# Stepwise edits to a minibinder against a plasmid stabilization protein

Target, a plasmid stabilization protein from Planctomycetota: MYTVRLKPQAQKFIEGQSKKVRRQLIQRIEALQEYPRPPASKCLDAHKKIYRVRSGNYRILYQIKDKELLVIVAKAGDRKDIYNNLKALLQSLSKG

Starting binder: SMGEKAKKIAKRLVEETKTTDEAVAIMRKLSAEELEAVRKVLNEYLEKLDKEKAKEKSPKKYEKLDKLIEYLEDVNIIMTIIQFDKLNQ

A model of the two together, with the target as the first chain:
Amino acid sequence: MYTVRLKPQAQKFIEGQSKKVRRQLIQRIEALQEYPRPPASKCLDAHKKIYRVRSGNYRILYQIKDKELLVIVAKAGDRKDIYNNLKALLQSLSKG
Amino acid sequence: SMGEKAKKIAKRLVEETKTTDEAVAIMRKLSAEELEAVRKVLNEYLEKLDKEKAKEKSPKKYEKLDKLIEYLEDVNIIMTIIQFDKLNQ
């Protein structure tokens, strides 16, 4: 239903993982196409529609654009690393 | 001082909020400079909690630490979003 697009830093992180972890993260991201607000998700900003969803020890940070039926995956990372360089990420999201 | 204010606010976020909405209500009242100071204190506390969790042998206490850490990590991200908005006003 929703189209999923990955920002470069999310794609680079996922591509850098082992085959098993890449598959795990991709499956979680693909599930957002049908259900972008699963029970495991948390709304971090209702106005910007920024969410995070967990996948094991990993977090996926994403933005939902309901009118465009679009999910933008902004960042994926280890739970400790997900908020590194977050300001640059937010600038990227504000530009589209 | 800014350092003492930041410690006081970080303590409020840890001890006096149970939902991210409550944390947002506190953080929206702060300037971008104040938020930066609070975020640094919160990050130091989170690092302490991670070390404490790594040593914890009680399953019940481990779960409590894990839930607190997850909550404060969400607060940390939200704080950064709020700070970003204030700097781009």

All structures and outcomes described here were computed, and none was measured experimentally.

## Step 1: p.Phe84His

The edit p.Phe84His changed a residue in binder helix 4 that lay against target Leu90 and Gln91. The variant ranked about level with the parent (the best design so far, here the starting binder), which was retained. His84 kept both neighbors and added hydrogen bonding to Gln91, including its backbone. A polar ring apparently could stand in for phenylalanine without net benefit.

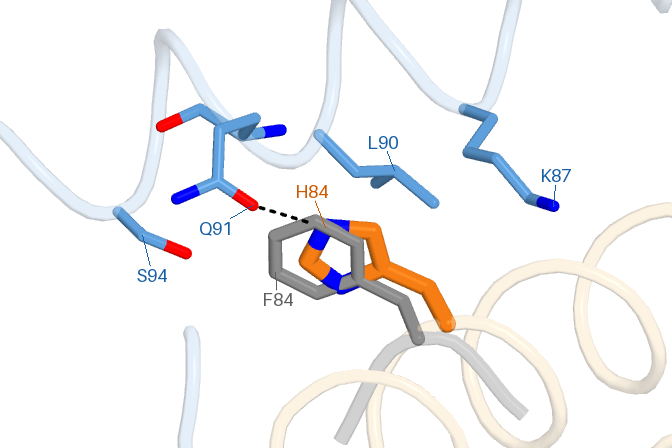
The p.Phe84His site with target Lys87, Leu90, Gln91 and Ser94, showing the old side chain in gray, the new one in orange and target residues in blue. Throughout, dashed lines are the polar contacts of just the one model drawn; the description keeps to bonds found in a majority of the models.

## Step 2: p.Ile77Lys and p.Phe84His

Here p.Phe84His was paired with p.Ile77Lys, which replaced a helix 4 isoleucine resting on target Leu44 and Leu86. Binding was predicted to weaken sharply, and both edits were dropped. No reliable complex was obtained. Since His84 alone had been tolerated, the likely cause was the lysine, whose charge would be costly to bury among leucines.

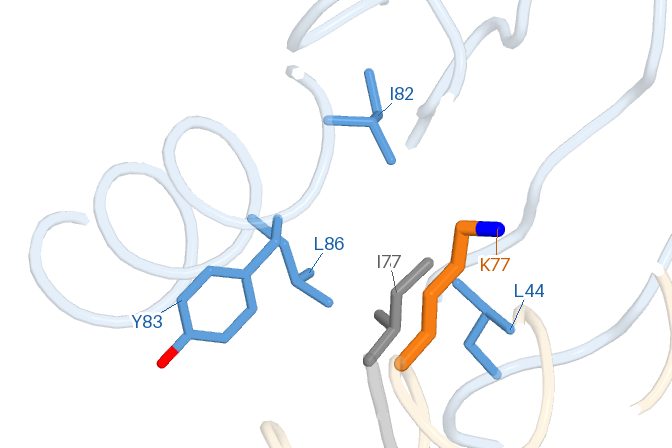
The p.Ile77Lys site with target Leu44, Ile82, Tyr83 and Leu86.

## Step 3: p.Glu70Asp and p.Gln83Trp

In helix 4, p.Glu70Asp shortened a glutamate that formed salt bridges with target Arg52 and Arg54, while p.Gln83Trp enlarged a residue that only grazed target Lys87. The variant was much less likely to bind, by the model, and was discarded. Its placement on the target was uncertain. Aspartate may have fitted poorly against Arg54, or tryptophan may have crowded the interface; the effects could not be separated.

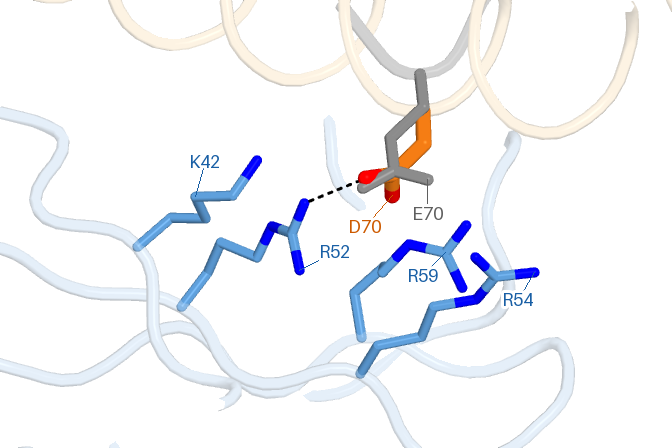
The p.Glu70Asp site with target Lys42, Arg52, Arg54 and Arg59.

## Step 4: p.Glu70Met and p.Thr80Asn

The edit p.Glu70Met removed the same salt-bridging glutamate, and p.Thr80Asn replaced a helix 4 threonine touching target Leu86. This pair ranked better and was carried forward.

Met70 lay along target Arg54 and hydrogen-bonded to it through the binder backbone, while Asn80 stayed against Leu86. Binder Asp74 gained a salt bridge to Arg54, possibly compensating for the missing glutamate, although binder Glu36 lost its bridge to target Lys87. Methionine can cover the aliphatic stem of an arginine, but neither edit could be credited alone.

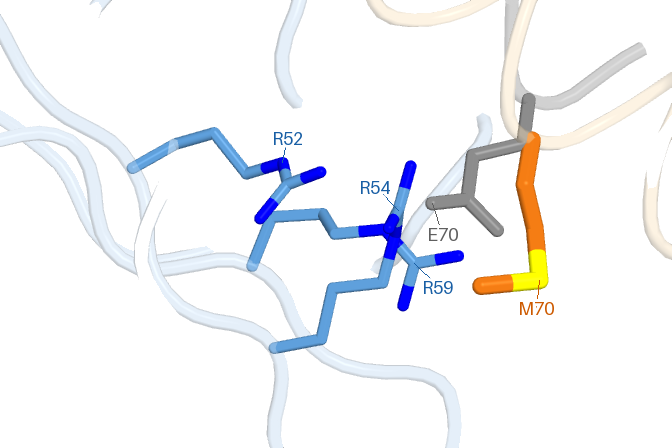
The p.Glu70Met site with target Arg52, Arg54 and Arg59.

## Step 5: p.Glu73Tyr and p.Phe84Trp

Binder Glu73, in helix 4, was paired with target Arg59 and Arg79, and Phe84 sat against target Leu90 and Gln91. Introducing p.Glu73Tyr and p.Phe84Trp was predicted to destabilize the complex severely, so the parent stood. No dependable binding mode emerged. Removing an acid from between arginines was a plausible cause, though the larger ring at position 84 may have contributed.

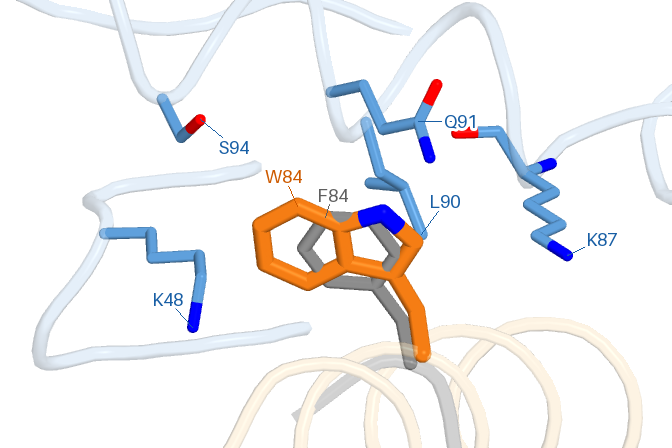
The p.Phe84Trp site with target Lys48, Lys87, Leu90, Gln91 and Ser94.

## Step 6: p.Met70Phe and p.Asp74Gln

The edit p.Met70Phe replaced the methionine lying along target Arg54, and p.Asp74Gln neutralized a helix 4 aspartate that touched target Leu44 and bridged Arg52 and Arg54. The result ranked far worse and was set aside. The model could not place it with confidence. With Glu70 already gone, losing Asp74 may have left Arg52 without a countercharge, and a rigid ring may have suited Arg54 less than flexible methionine.

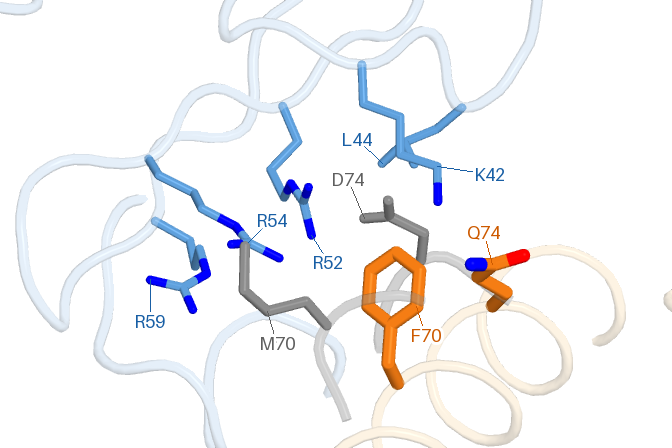
The p.Met70Phe and p.Asp74Gln sites with target Lys42, Leu44, Arg52, Arg54 and Arg59.

## Step 7: p.Arg39Phe

Arg39, in binder helix 3, had no persistent target contact in the parent. The edit p.Arg39Phe was predicted to strengthen binding and was kept. Phe39 settled against target Tyr83, and binder Gln83 gained a hydrogen bond to target Lys87. The benefit probably came from covering the tyrosine ring, and perhaps from removing a positive charge near a basic surface.

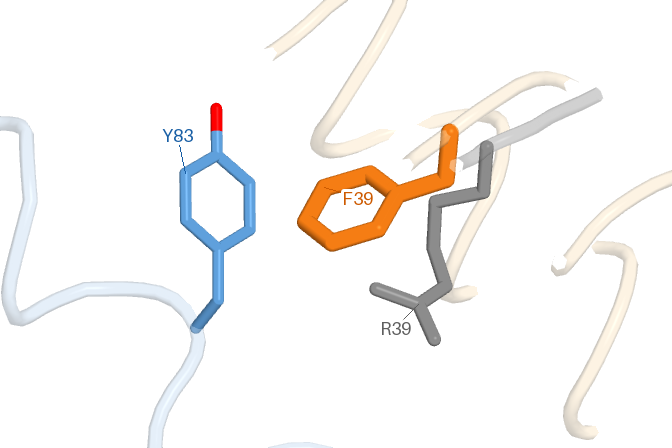
The p.Arg39Phe site with target Tyr83.

## Step 8: p.Lys53Glu and p.Asn76Ala

The edit p.Lys53Glu reversed the charge of a helix 3 residue lacking a stable target partner, and p.Asn76Ala trimmed a helix 4 residue touching target Tyr83. Together they were expected to help, and the variant became the parent.

Glu53 and binder Asp66 formed salt bridges with target Arg79, which binder Asp50 released. Ala76 remained against Tyr83 and was joined by binder Leu46, while binder Asn43 gained a hydrogen bond to target Asn84. Better charge matching and more room for the tyrosine were both plausible explanations, but neither edit was tested alone.

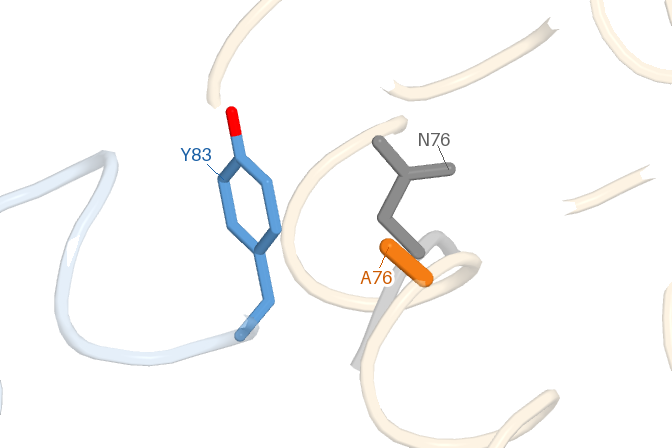
The p.Asn76Ala site with target Tyr83.

## Step 9: p.Asp85Phe

Near the end of helix 4, binder Asp85 formed a salt bridge with target Lys48 but also sat near the similarly charged target Asp45. Substituting it through p.Asp85Phe was predicted to weaken binding greatly, and the edit was rejected. Phe85 leaned on Lys48 without pairing with its charge, and binder Ile77 lost contact with target Leu61. The salt bridge apparently mattered more than relief from the neighboring acid.

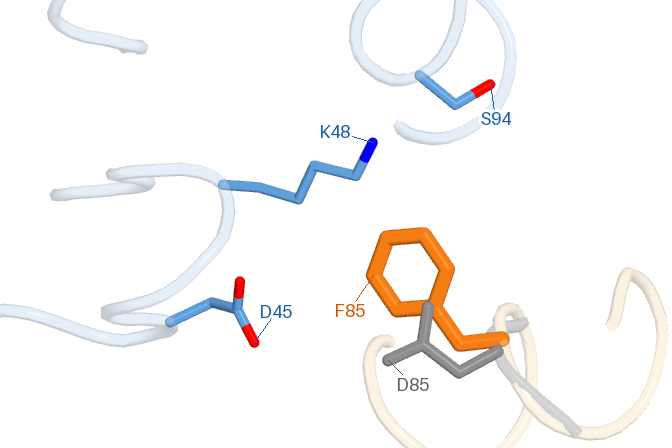
The p.Asp85Phe site with target Asp45, Lys48 and Ser94.

## Step 10: p.Glu47Asp

The edit p.Glu47Asp shortened a helix 3 acid that made no lasting contact with the target. The ranking was essentially unchanged, and the parent was retained. Asp47 formed a salt bridge with target Lys80, while binder Ile77 lost contact with target Leu86. These changes may have cancelled, or the new ion pair may simply have been worth little.

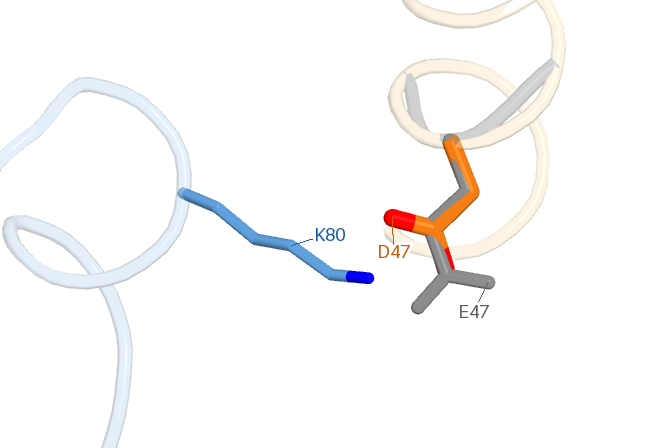
The p.Glu47Asp site with target Lys80.

## Step 11: p.Glu73Trp

By now binder Glu73 bridged target Arg54, Arg59 and Arg79 and also touched target Tyr83. With p.Glu73Trp, the binder was far less likely to bind, by the model, and the edit was abandoned. Trp73 contacted Arg79, Lys80 and Tyr83, but the position's salt bridges vanished, as did the hydrogen bond from binder Met70 to Arg54. Aromatic contact seemed a poor substitute for negative charge within this arginine cluster.

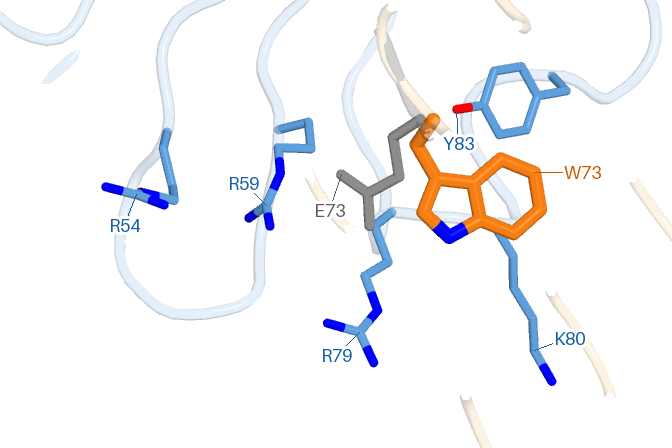
The p.Glu73Trp site with target Arg54, Arg59, Arg79, Lys80 and Tyr83.

## Step 12: p.Asn43Ser, p.Leu49Phe and p.Lys51Glu

Helix 3 received p.Asn43Ser, p.Leu49Phe and p.Lys51Glu together. Asn43 had hydrogen-bonded to target Asn84, whereas Leu49 and Lys51 had no regular target partners. The combination was predicted to stabilize the complex and was adopted.

Ser43 merely brushed target Tyr83, and neither Phe49 nor Glu51 engaged the target, so the contacts did not explain the gain. A more negative binder or altered internal packing might have contributed.

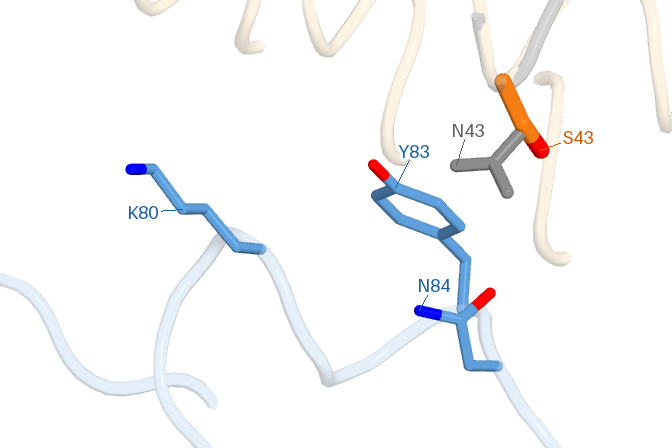
The p.Asn43Ser site with target Lys80, Tyr83 and Asn84.

## Step 13: p.Leu46Tyr

The edit p.Leu46Tyr enlarged a helix 3 residue that rested against target Tyr83. It ranked worse and was not kept. Tyr46 still touched Tyr83 and hydrogen-bonded to the backbone of target Arg79. However, binder Asp50, Glu73 and Ile77 lost packing against target Lys80, Arg79 and Ile82, respectively, suggesting that the larger ring disturbed the fit along this target loop.

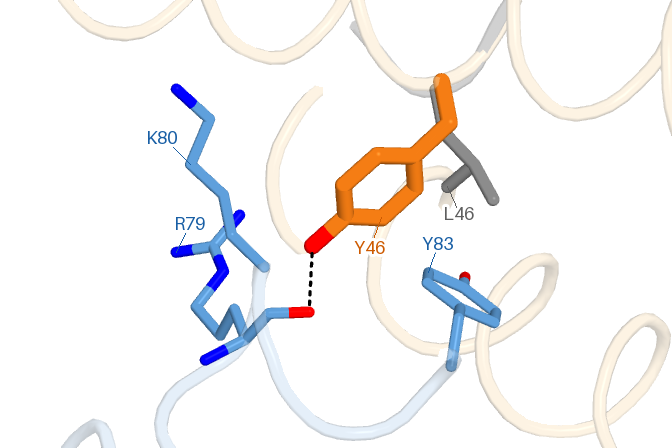
The p.Leu46Tyr site with target Arg79, Lys80 and Tyr83.

## Step 14: p.Glu53Val, p.Ile77Thr and p.Phe84Ser

This step combined p.Glu53Val, p.Ile77Thr and p.Phe84Ser. Glu53 had paired with target Arg79; Ile77 had nestled among target Leu44, Leu61, Ile82, Tyr83 and Leu86; and Phe84 had covered target Lys48, Leu90, Gln91 and Ser94. The edits were expected to hurt, and the parent remained.

Val53 lost the salt bridge, Thr77 reached only Leu44 and Leu61, and Ser84 touched only Leu90. Each loss could have contributed, and a new hydrogen bond from binder Asn80 to the target Tyr83 backbone evidently did not compensate.

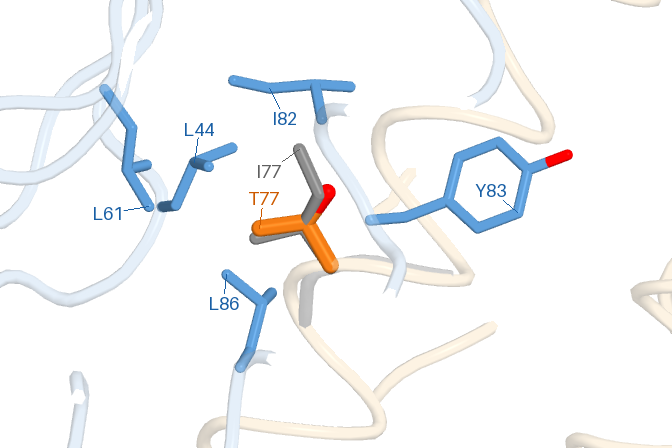
The p.Ile77Thr site with target Leu44, Leu61, Ile82, Tyr83 and Leu86.

## Step 15: p.Glu73Met, p.Ile77Ser and p.Ile78Leu

The edits p.Glu73Met, p.Ile77Ser and p.Ile78Leu changed, respectively, the acid facing the target's arginine cluster, the isoleucine in its hydrophobic patch and a helix 4 neighbor touching target Leu44. Predicted binding weakened drastically, and the variant was discarded. No credible docked structure resulted. Losing charge pairing and nonpolar bulk together was the likely cause, leaving the effect of Leu78 unknown.

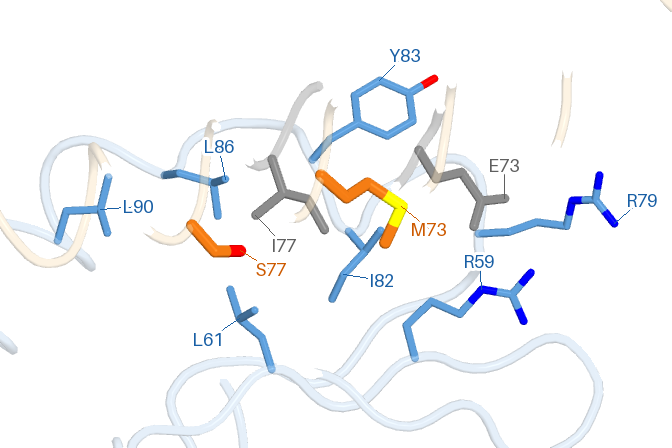
The p.Glu73Met and p.Ile77Ser variant overlaid on the parent's pose, with target Arg59, Leu61, Arg79, Ile82, Tyr83, Leu86 and Leu90.

## Step 16: p.Ile78Arg and p.Asn88Arg

Binder Ile78 lay against target Leu44, while Asn88, at the end of helix 4, made only slight contact with target Gln91. The variant carrying p.Ile78Arg and p.Asn88Arg ranked far below the parent and was dropped. Its binding geometry was unresolved. Arginine probably suited Leu44 poorly, and either added positive charge could have been repelled by this basic target.

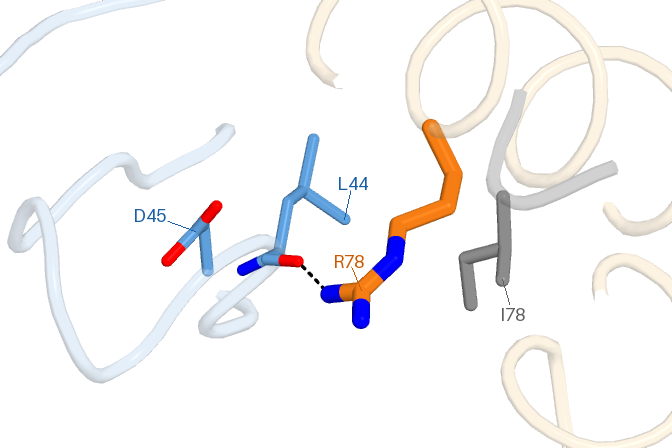
The p.Ile78Arg site with target Leu44 and Asp45.

## Step 17: p.Glu73Arg

The edit p.Glu73Arg reversed the charge of the binder residue bridging target Arg54, Arg59 and Arg79. It was predicted to destabilize the complex profoundly and was not retained. The model found no trustworthy arrangement of the chains. Attraction had presumably become repulsion, consistent with the poor ranking of every other variant lacking Glu73.

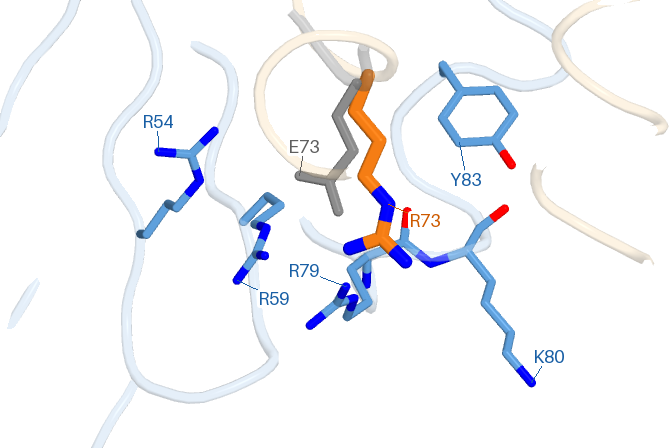
The p.Glu73Arg variant overlaid on the parent's pose, with target Arg54, Arg59, Arg79, Lys80 and Tyr83.

## Step 18: p.Ile77Leu, p.Asn80Ile and p.Asp85Ser

In helix 4, p.Ile77Leu reshaped the side chain in the target's hydrophobic patch, p.Asn80Ile replaced a contact with target Leu86, and p.Asp85Ser removed the partner of target Lys48. The set was expected to hurt substantially, so the parent was kept.

Leu77 retained target Leu44, Leu61 and Tyr83 but lost Ile82 and Leu86. Ile80 touched Tyr83 and Leu86, and Ser85 scarcely reached Lys48. The missing salt bridge echoed step 9, although poorer shape matching at position 77 may also have mattered.

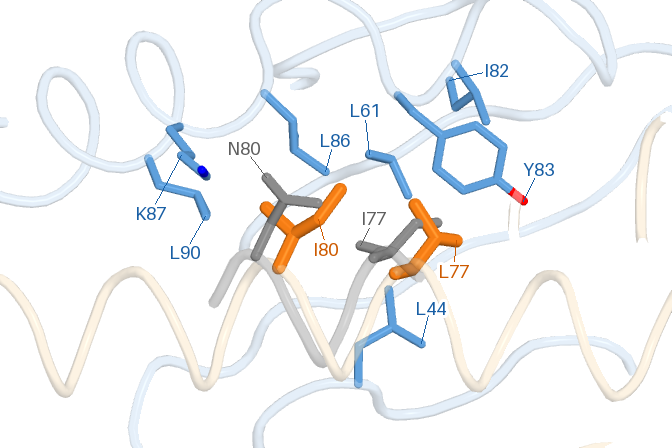
The p.Ile77Leu and p.Asn80Ile sites with target Leu44, Leu61, Ile82, Tyr83, Leu86, Lys87 and Leu90.

## Final design and target preferences

The best design arose in step 12 and included the edits from steps 4, 7 and 8. It ranked far better than the starting binder, and its interface was predicted with confidence.

Final binder: SMGEKAKKIAKRLVEETKTTDEAVAIMRKLSAEELEAVFKVLSEYLEKFDEEEAKEKSPKKYEKLDKLIMYLEDVAIIMNIIQFDKLNQ

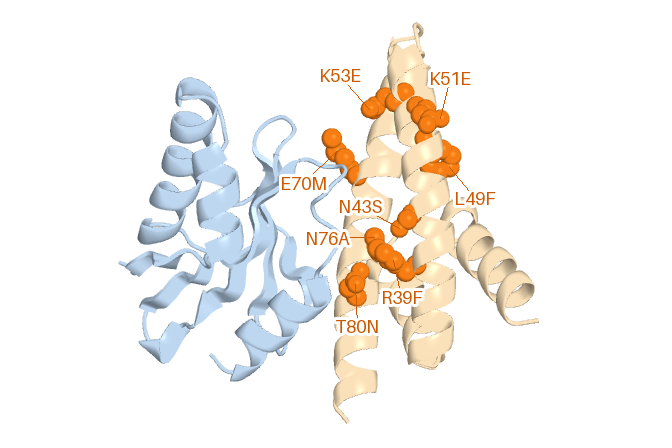
The whole final complex, with the target in pale blue, the binder in pale orange and side chains differing from the start as orange spheres.

The predictions favored acids opposite the target's basic residues. Binder Glu73, facing Arg54, Arg59 and Arg79, had the clearest support, followed by Asp85 opposite Lys48. Asp74 paired with Arg52 and Arg54, and Glu53 and Asp66 with Arg79. Position 70 did not require an acid and accommodated methionine along Arg54.

They also favored well-fitted nonpolar side chains. Binder Ile77 occupied the patch formed by target Leu44, Leu61, Ile82, Tyr83 and Leu86, flanked by Ile78 on Leu44 and Ile81 on Ile50 and Leu90. Every variant replacing Ile77 ranked worse, though each carried other edits. Target Tyr83 was best served by binder Phe39 and Leu46, with a small Ala76 alongside. At binder position 84, either phenylalanine or histidine suited target Leu90 and Gln91.

The predictions argued against removing the acids at binder positions 73 and 85, placing positive or small polar residues against the hydrophobic patch, and enlarging Leu46 to tyrosine. An added hydrogen bond or salt bridge brought no predicted gain by itself when existing packing was lost in exchange.